# Mutating a helical minibinder against a Blautia GGDEF domain protein

The target was a GGDEF domain-containing protein from Blautia.

Target sequence: MSPDSLKAKERKARLQYMSYRDMLTTLYNRNRYIQVLEGMQAKTVIKTGVAYIDINGLKRVNDLYGHEAGDRLIINTARSMLAILPENAYRVGGDEFVLICFDMDEKIFRSKVRDICDSIAAKRISVSVGAVWEESSSELETMLRRADDLMYEEKKKYYEEHGVV

Starting binder: NIEIIILEIIIQILLDIVEALMEAIAELIEKGKPGDKKAEKKVKKLKKLLYFTFDIISDLEDEKEEKQEEEALKNGGFYRRR

A model of the two together, with the target as the first chain:
């Protein structure tokens, strides 16, 4: 391979990385998340766990302490995910994250989610979490919707207990 | 592994400081009058200290992670029980 052809391959790989990674957190971004969902349409997933995670009170942190403080919450939440599941985490919104774990035993998946949540809590960051695991599923999107619903129910309890945060 | 324990203790103390800084900032903002230059300057100073404290915590968390990785390699990657 010529030196010029090698440089072109390296530039393409860098551009692809930047197009699929979130610049603040280095997690996979929403575009990559959508690509995974589209690639799994009409495919059965096996031993698959998914989770939705949302940072509680991020707007209040930004309003009171500035966007730098809010960004640090986002970065540190993502660090907990990268440390435990480095290739399975996506930032899909400002304060929303998704885990997708294919071909993983339920006990292991649940343990990883718990470890991530414990790591986040140790940093004094409050999150709402919904997690779903199935031995076999014909639609990954349905699993993700159920995880989102579970996360939303936890978020409702948070705001009922803490008011508008 | 006493080094990891000491780092966790220091990080938790710094997180207590973060919470105290946040409470002080919130109180000044919620009770401050518009145009109160003295309160605004104090909030700005407290925010700088808050961000500095976040930076220290981040550095200590990096050091803790490095030592946890070293401990795992030293033990041959033995599984740890809860």
């Amino acid at each position: 391979m010529s030196p010029d052809s090698l440089k072109a391959k390296e530039r393409k790989a860098r551009l692809q990385y930047m197009s699929y990674r979130d610049m603040l957190t280095t997690l996979y971004n929403r575009n990559r998340y959508i690509q995974v969902l589209e690639g799994m349409q009409a495919k059965t997933v096996i031993k698959t766990g998914v989770a939705y995670i949302d940072i509680n009170g991020l707007k209040r942190v930004n309003d009171l302490y500035g966007h730098e403080a809010g960004d640090r919450l986002i970065i540190n939440t993502a660090r907990s995910m990268l440390a435990i599941l480095p290739e399975n985490a996506y930032r899909v919104g400002g304060d929303e994250f998704v885990l997708i774990c294919f071909d993983m035993d339920e006990k292991i998946f649940r343990s990883k989610v718990r470890d991530i949540c414990d790591s986040i809590a140790a940093k004094r960051i409050s999150v709402s979490v919904g997690a779903v695991w199935e031995e076999s599923s014909s639609e990954l999107e349905t699993m993700l919707r159920r995880a989102d619903d579970l996360m939303y129910e936890e978020k409702k309890k948070y705001y009922e207990e803490h008011g508008v945060v | 592994n006493i080094e990891i324990i000491i780092l966790e203790i220091i990080i938790q103390i710094l997180l207590d400081i973060v919470e105290a800084l946040m409470e002080a900032i919130a109180e000044l903002i919620e009770k401050g009058k518009p145009g109160d230059k003295k309160a605004e300057k104090k909030v700005k100073k407290l925010k700088k200290l808050l961000y500095f404290t976040f930076d220290i915590i981040s550095d200590l968390e990096d050091e803790k992670e490095e030592k946890q990785e070293e401990e795992a390699l030293k033990n041959g990657g033995f599984y740890r029980r809860r």

All structures and binding effects described here came from computation, and none was measured.

## The contacts with target R72, Y65 and R124

In the first round, D55->V + E61->D made the binder far inferior to the starting design in predicted binding. Binder D55, on helix 2, had formed a salt bridge with target R72, while E61 had only grazed target R79 and K123. The variant could not be placed reliably on the target. Valine cannot pair with an arginine, so the lost bridge seemed the likelier cause, though the two mutations were not separated. The starting sequence remained the working design.

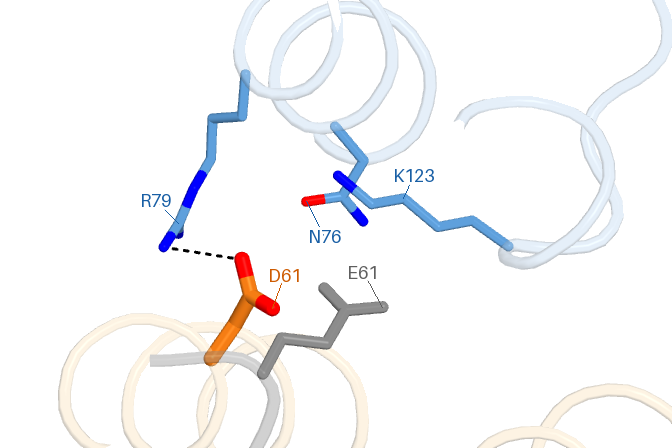
Binder E61->D beside target N76, R79 and K123, with the old side chain in gray, the new one in orange and the target residues in blue. These views use one predicted model apiece and draw its polar contacts as dashes; the text goes by what most predictions agree on, which may be fewer bonds.

In the second round, variant L15->Q + L50->V behaved in the model as a severely compromised binder and was dropped. Binder L15, on helix 1, had rested against target K123 and R124, and L50, on helix 2, against target Y65. No dependable binding mode emerged. Lysine and arginine have long hydrocarbon stems beneath their charges, which a polar glutamine may have covered poorly, and the shorter valine may have fallen short of the tyrosine ring.

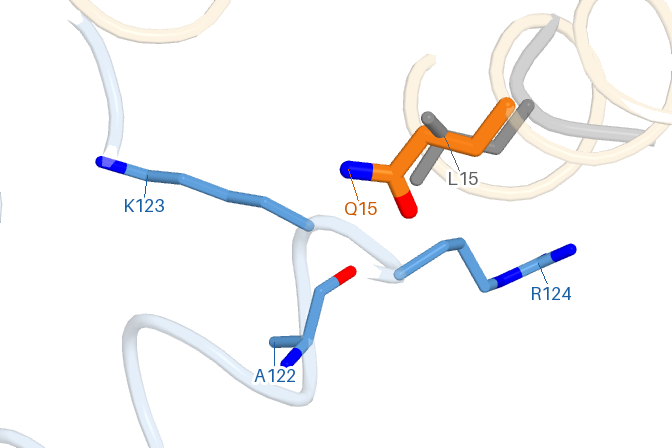
Binder L15->Q near target A122, K123 and R124, with the variant laid onto the earlier design's pose.

Carrying E19->Y + E65->D, the binder formed a predicted interaction weaker than that of the working design, and neither mutation was kept. Binder E19 had made a salt bridge with target R124, whereas the tyrosine lay against that arginine and hydrogen-bonded to its backbone. At binder position 65, aspartate preserved the glutamate's salt bridge with target R79. Both positions therefore stayed engaged, and the contacts did not settle whether the bulky ring or the shorter acid carried the cost.

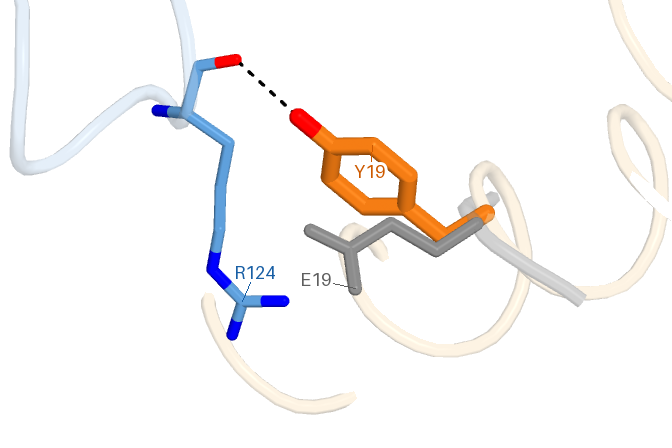
Binder E19->Y beside target R124.

With E19->Q + M22->Y + L50->V, the computed affinity fell steeply, and the working design stood. The variant had no well-defined position on the target, leaving only the old contacts to reason from. Binder E19 had paired with target R124, and M22 and L50 had both pressed on target Y65, with M22 adding a backbone hydrogen bond. Enlarging one neighbour of that ring while shrinking another could have spoiled its fit between the two helices.

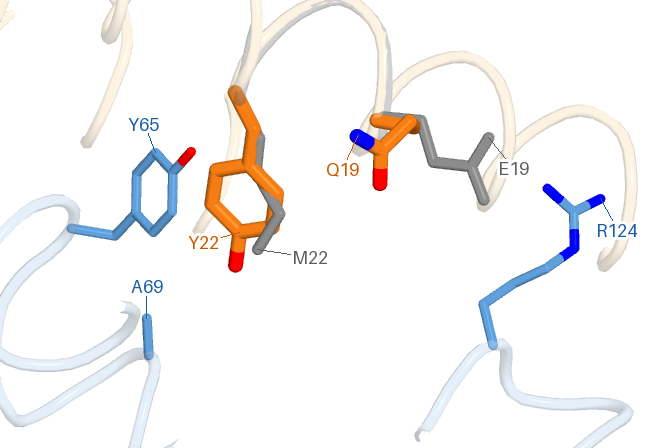
Binder E19->Q + M22->Y with target Y65, A69 and R124, the variant superimposed on the earlier design's pose.

## Around target K123 and A69

In round five, L15->Y + E23->A made the binder superior to the working design in modelled binding, and both mutations were carried forward. Like the leucine, binder Y15 leaned on target K123. It no longer packed against R124, but it reached target N76 with a hydrogen bond. Binder position 23 only skimmed target Y65 as either residue. Elsewhere, binder E61 settled against target R79, and binder Q12 lost its hydrogen bonds to R124. The tyrosine, offering both a flat face and a hydroxyl, was a plausible source of the gain, but it was never tested alone.

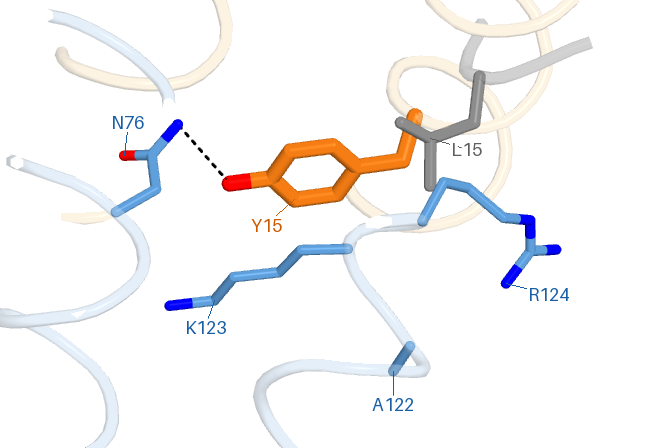
Binder L15->Y among target N76, A122, K123 and R124.

Variant Q12->F + Y51->I was predicted to be an improved binder and became the working design. Binder Q12 had hydrogen-bonded to the backbone of target A122, while F12 merely brushed A122 and R124. Binder I51 gave up the tyrosine's hydrogen bond to the backbone of target Y65 but still sat against E68 and A69, and binder F54 gained contact with target L73. Better nonpolar packing along helix 2 may have outweighed the lost hydrogen bonds, which often contribute little when water can replace them. Neither mutation could be credited separately.

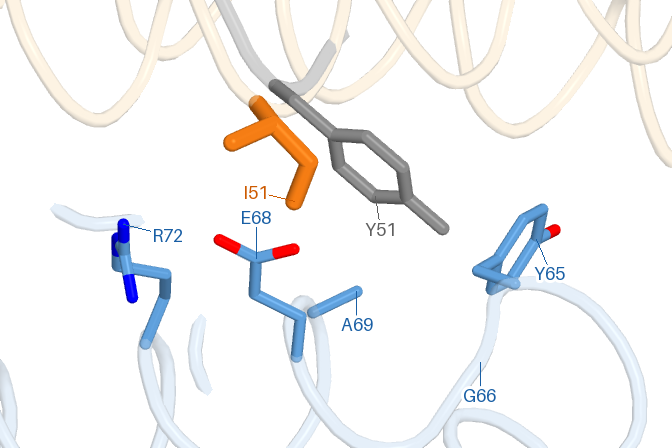
Binder Y51->I with target Y65, G66, E68, A69 and R72.

## Helix 1, from target R124 to L64

Carrying E19->M + I29->L, the binder formed a modelled interaction that roughly matched that of the working design, so the pair was not adopted. Binder M19 kept the glutamate's packing against target R124 without its salt bridge, and L29 touched target L64 as the isoleucine had. Meanwhile, binder F12 came to rest on target A122, and binder E61 formed a salt bridge with target K123. Either the charge at position 19 was dispensable or these new contacts made up for it.

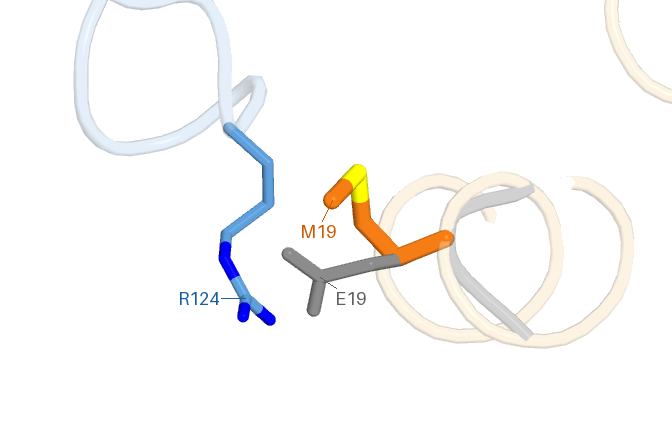
Binder E19->M next to target R124.

With I29->L + K45->L, the predicted affinity stayed about where it was, and the working design was unchanged. Binder L29 again took over the contact with target L64, and binder position 45 had no lasting contact as lysine or leucine. Together with the previous round, this suggested that target L64 accepted either leucine or isoleucine as a partner.

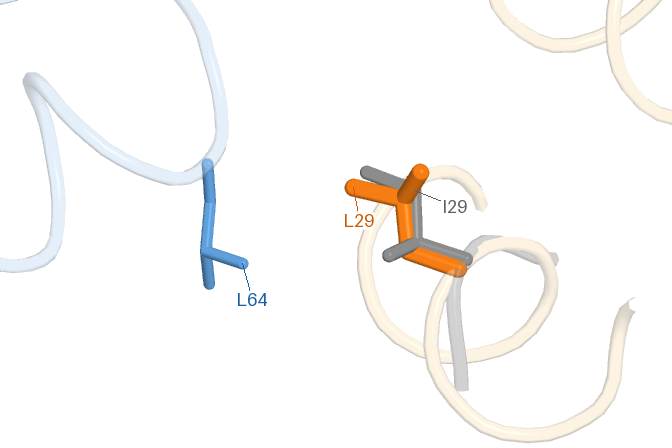
Binder I29->L next to target L64.

## The target face from L64 to R79

In round nine, M22->V + E61->Y left the binder far inferior to the working design in computed binding, and it was set aside. Binder M22 had supplied packing and a backbone hydrogen bond to target Y65, and E61 had lain against target R79. No trustworthy complex was obtained. Valine is shorter than methionine and less at home in a helix, so it may have left Y65 poorly supported, although a bulky tyrosine near R79 could also have interfered.

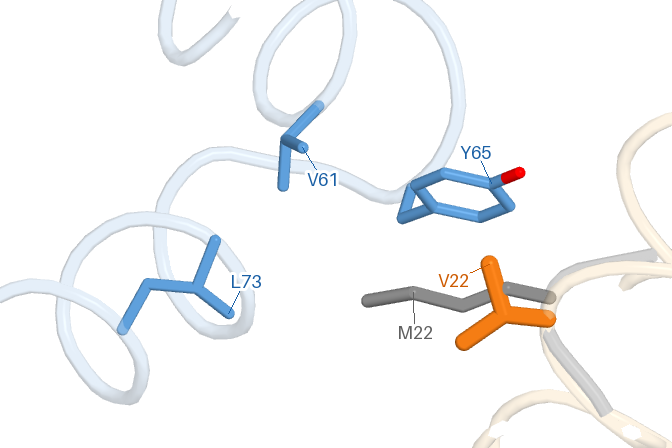
Binder M22->V with target V61, Y65 and L73, the variant overlaid on the earlier design's pose.

Variant F54->D + R81->F + R82->T behaved as a badly compromised binder in the prediction and was discarded. Binder F54 had spread across target A69, R72 and L73, whereas the aspartate touched only R72. Binder Y15 also lost its hydrogen bond to target N76, and I51 lost contact with target A69. Binder loop positions 81 and 82 did not engage the target steadily before or after. The simplest reading was that a small, charged side chain left a nonpolar patch uncovered and loosened the surrounding contacts, even with an arginine nearby.

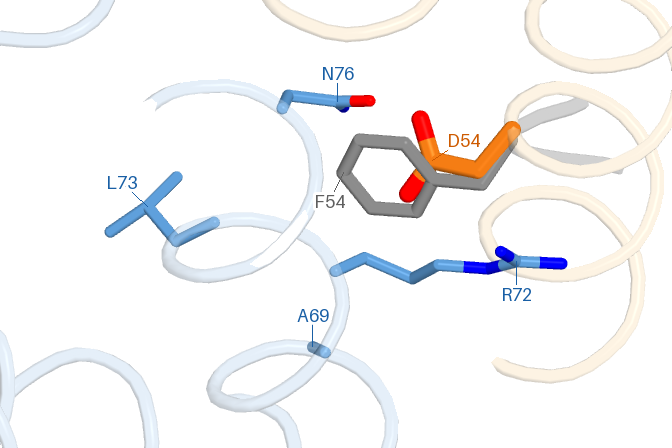
Binder F54->D facing target A69, R72, L73 and N76.

Carrying K47->F + D55->E + D62->E, the binder was expected to interact far more weakly than the working design, which was retained. Binder K47 had lain along target Y65 and hydrogen-bonded to the backbone of L64, while D55 and D62 had formed salt bridges with target R72 and R79, respectively. The variant's placement was too uncertain to read new contacts. A phenylalanine side chain cannot donate the lysine's hydrogen bond, and the longer acids may have misaligned their bridges despite keeping their charge.

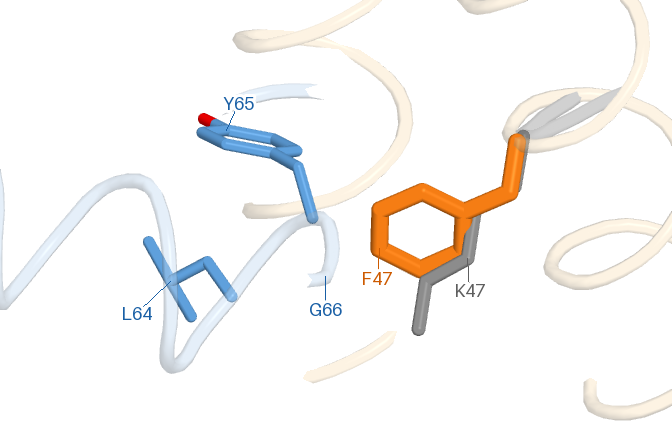
Binder K47->F by target L64, Y65 and G66, with the variant laid onto the earlier design's pose.

With A26->W + D62->K + R80->Q, the modelled affinity dropped sharply, and the mutations were not kept. Binder A26 had scarcely reached target R60, L64 and Y65, and the tryptophan packed against L64. Binder K62 lost the aspartate's salt bridge with target R79 and found no steady partner, while loop position 80 had none as either residue. New contacts from binder F12 to target A122 and from binder E61 to target K123 did not compensate. Placing a positive charge opposite R79 was probably costly, though the tryptophan could not be excluded.

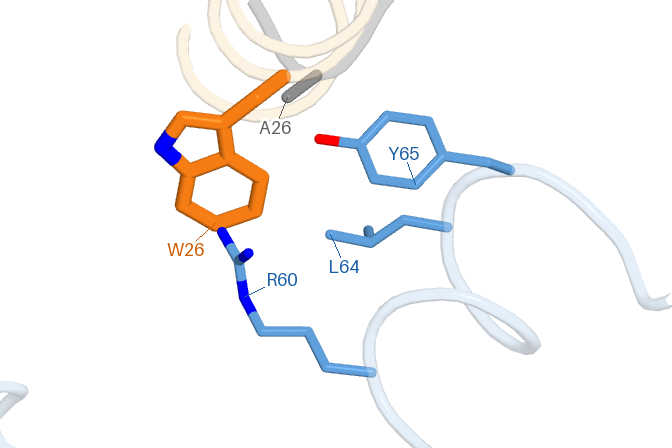
Binder A26->W near target R60, L64 and Y65.

## Beside target N76, E68 and R124

In round thirteen, Y15->D + E61->Q + R80->W made the binder far inferior in predicted binding, leaving the working design in place. Binder Y15 had hydrogen-bonded to target N76 and covered K123, E61 had rested on target R79, and binder R80 had made no consistent contact. The variant found no convincing position on the target. An acid might look attractive beside K123 and R124, but this result, like the earlier one with glutamine, hinted that position 15 needed nonpolar bulk. Both tests included other mutations.

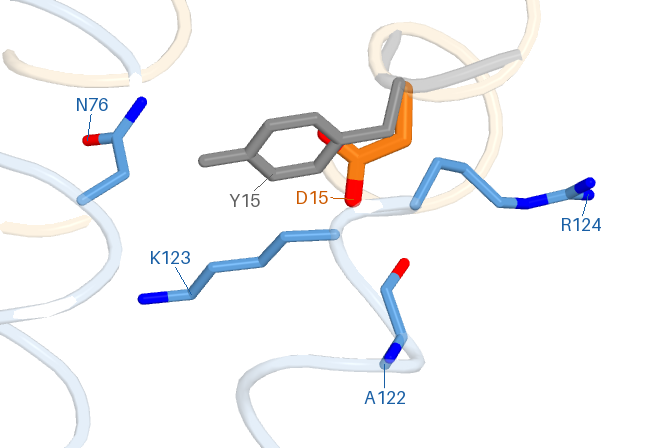
Binder Y15->D with target N76, A122, K123 and R124, the variant superimposed on the earlier design's pose.

Variant E19->D + I51->N was computed to be a compromised binder and was not carried forward. Binder D19 still touched target R124 but lacked the salt bridge. Binder N51 hydrogen-bonded to target E68 in place of the isoleucine's packing against E68 and A69. Because the earlier M19 variant had lost the same bridge without a net penalty, the missing nonpolar contact at position 51 seemed the better explanation.

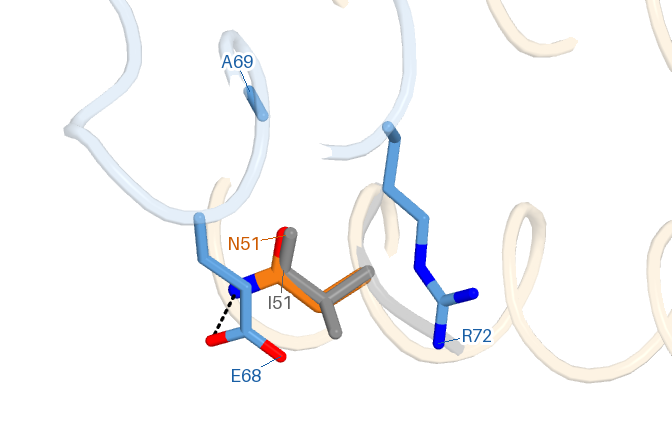
Binder I51->N beside target E68, A69 and R72.

Carrying F12->D + Y15->W + R80->P, the binder formed a predicted interaction stronger than that of the working design, and all three mutations were kept. Where binder F12 had hardly met the target, D12 made a salt bridge and a backbone hydrogen bond with target R124. Binder W15 exchanged the tyrosine's hydrogen bond for broader packing across target N76, K123 and R124. Binder P80, like the arginine, made no steady contact. The acid and the indole may have complemented each other, one meeting the charge of R124 and the other covering the stems of the basic residues, but their contributions were not isolated.

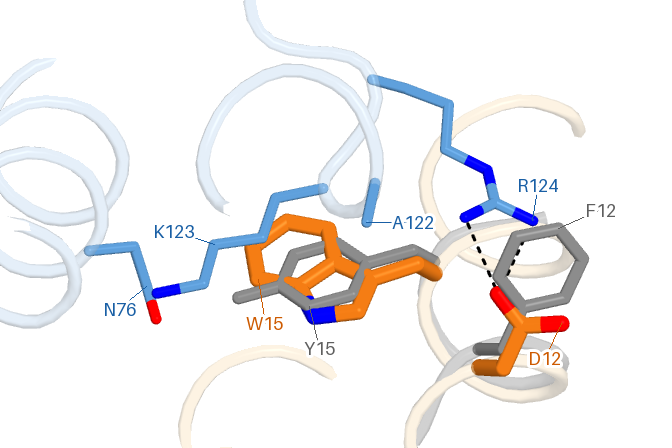
Binder F12->D + Y15->W among target N76, A122, K123 and R124.

## The whole interface

That variant was the best of the run, with far better predicted binding than the start and a confidently modelled interface. It differed from the starting binder by Q12->D + L15->W + E23->A + Y51->I + R80->P.

Final binder: NIEIIILEIIIDILWDIVEALMAAIAELIEKGKPGDKKAEKKVKKLKKLLIFTFDIISDLEDEKEEKQEEEALKNGGFYPRR

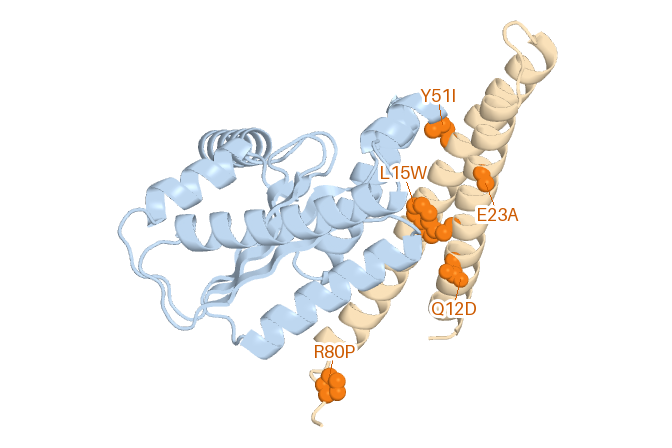
The final complex, with the target in pale blue, the binder in pale orange and the side chains that differ from the start as orange spheres.

The predictions favored a nonpolar centre flanked by acids facing the target's arginines, although every round combined mutations, so the preferences of single positions remained inferences. In the centre, binder M22, I25, K47 and L50 surrounded target Y65, and isoleucine or leucine at binder position 29 met target L64. Nonpolar I51 and aromatic F54 on the binder covered target E68, A69, R72 and L73. Binder position 15 did best with a large aromatic against target N76, K123 and R124.

Among the acids, the favored design set binder D12 and D16 against target R124, D55 against target R72, and D62 and E65 against target R79. Charge appeared less important at binder position 19, which only packed against R124 in the final model. The predictions argued against small or polar replacements at binder positions 15, 51 and 54, against reshaping the side chains around target Y65, and against removing or reversing the negative charges at binder positions 55 and 62.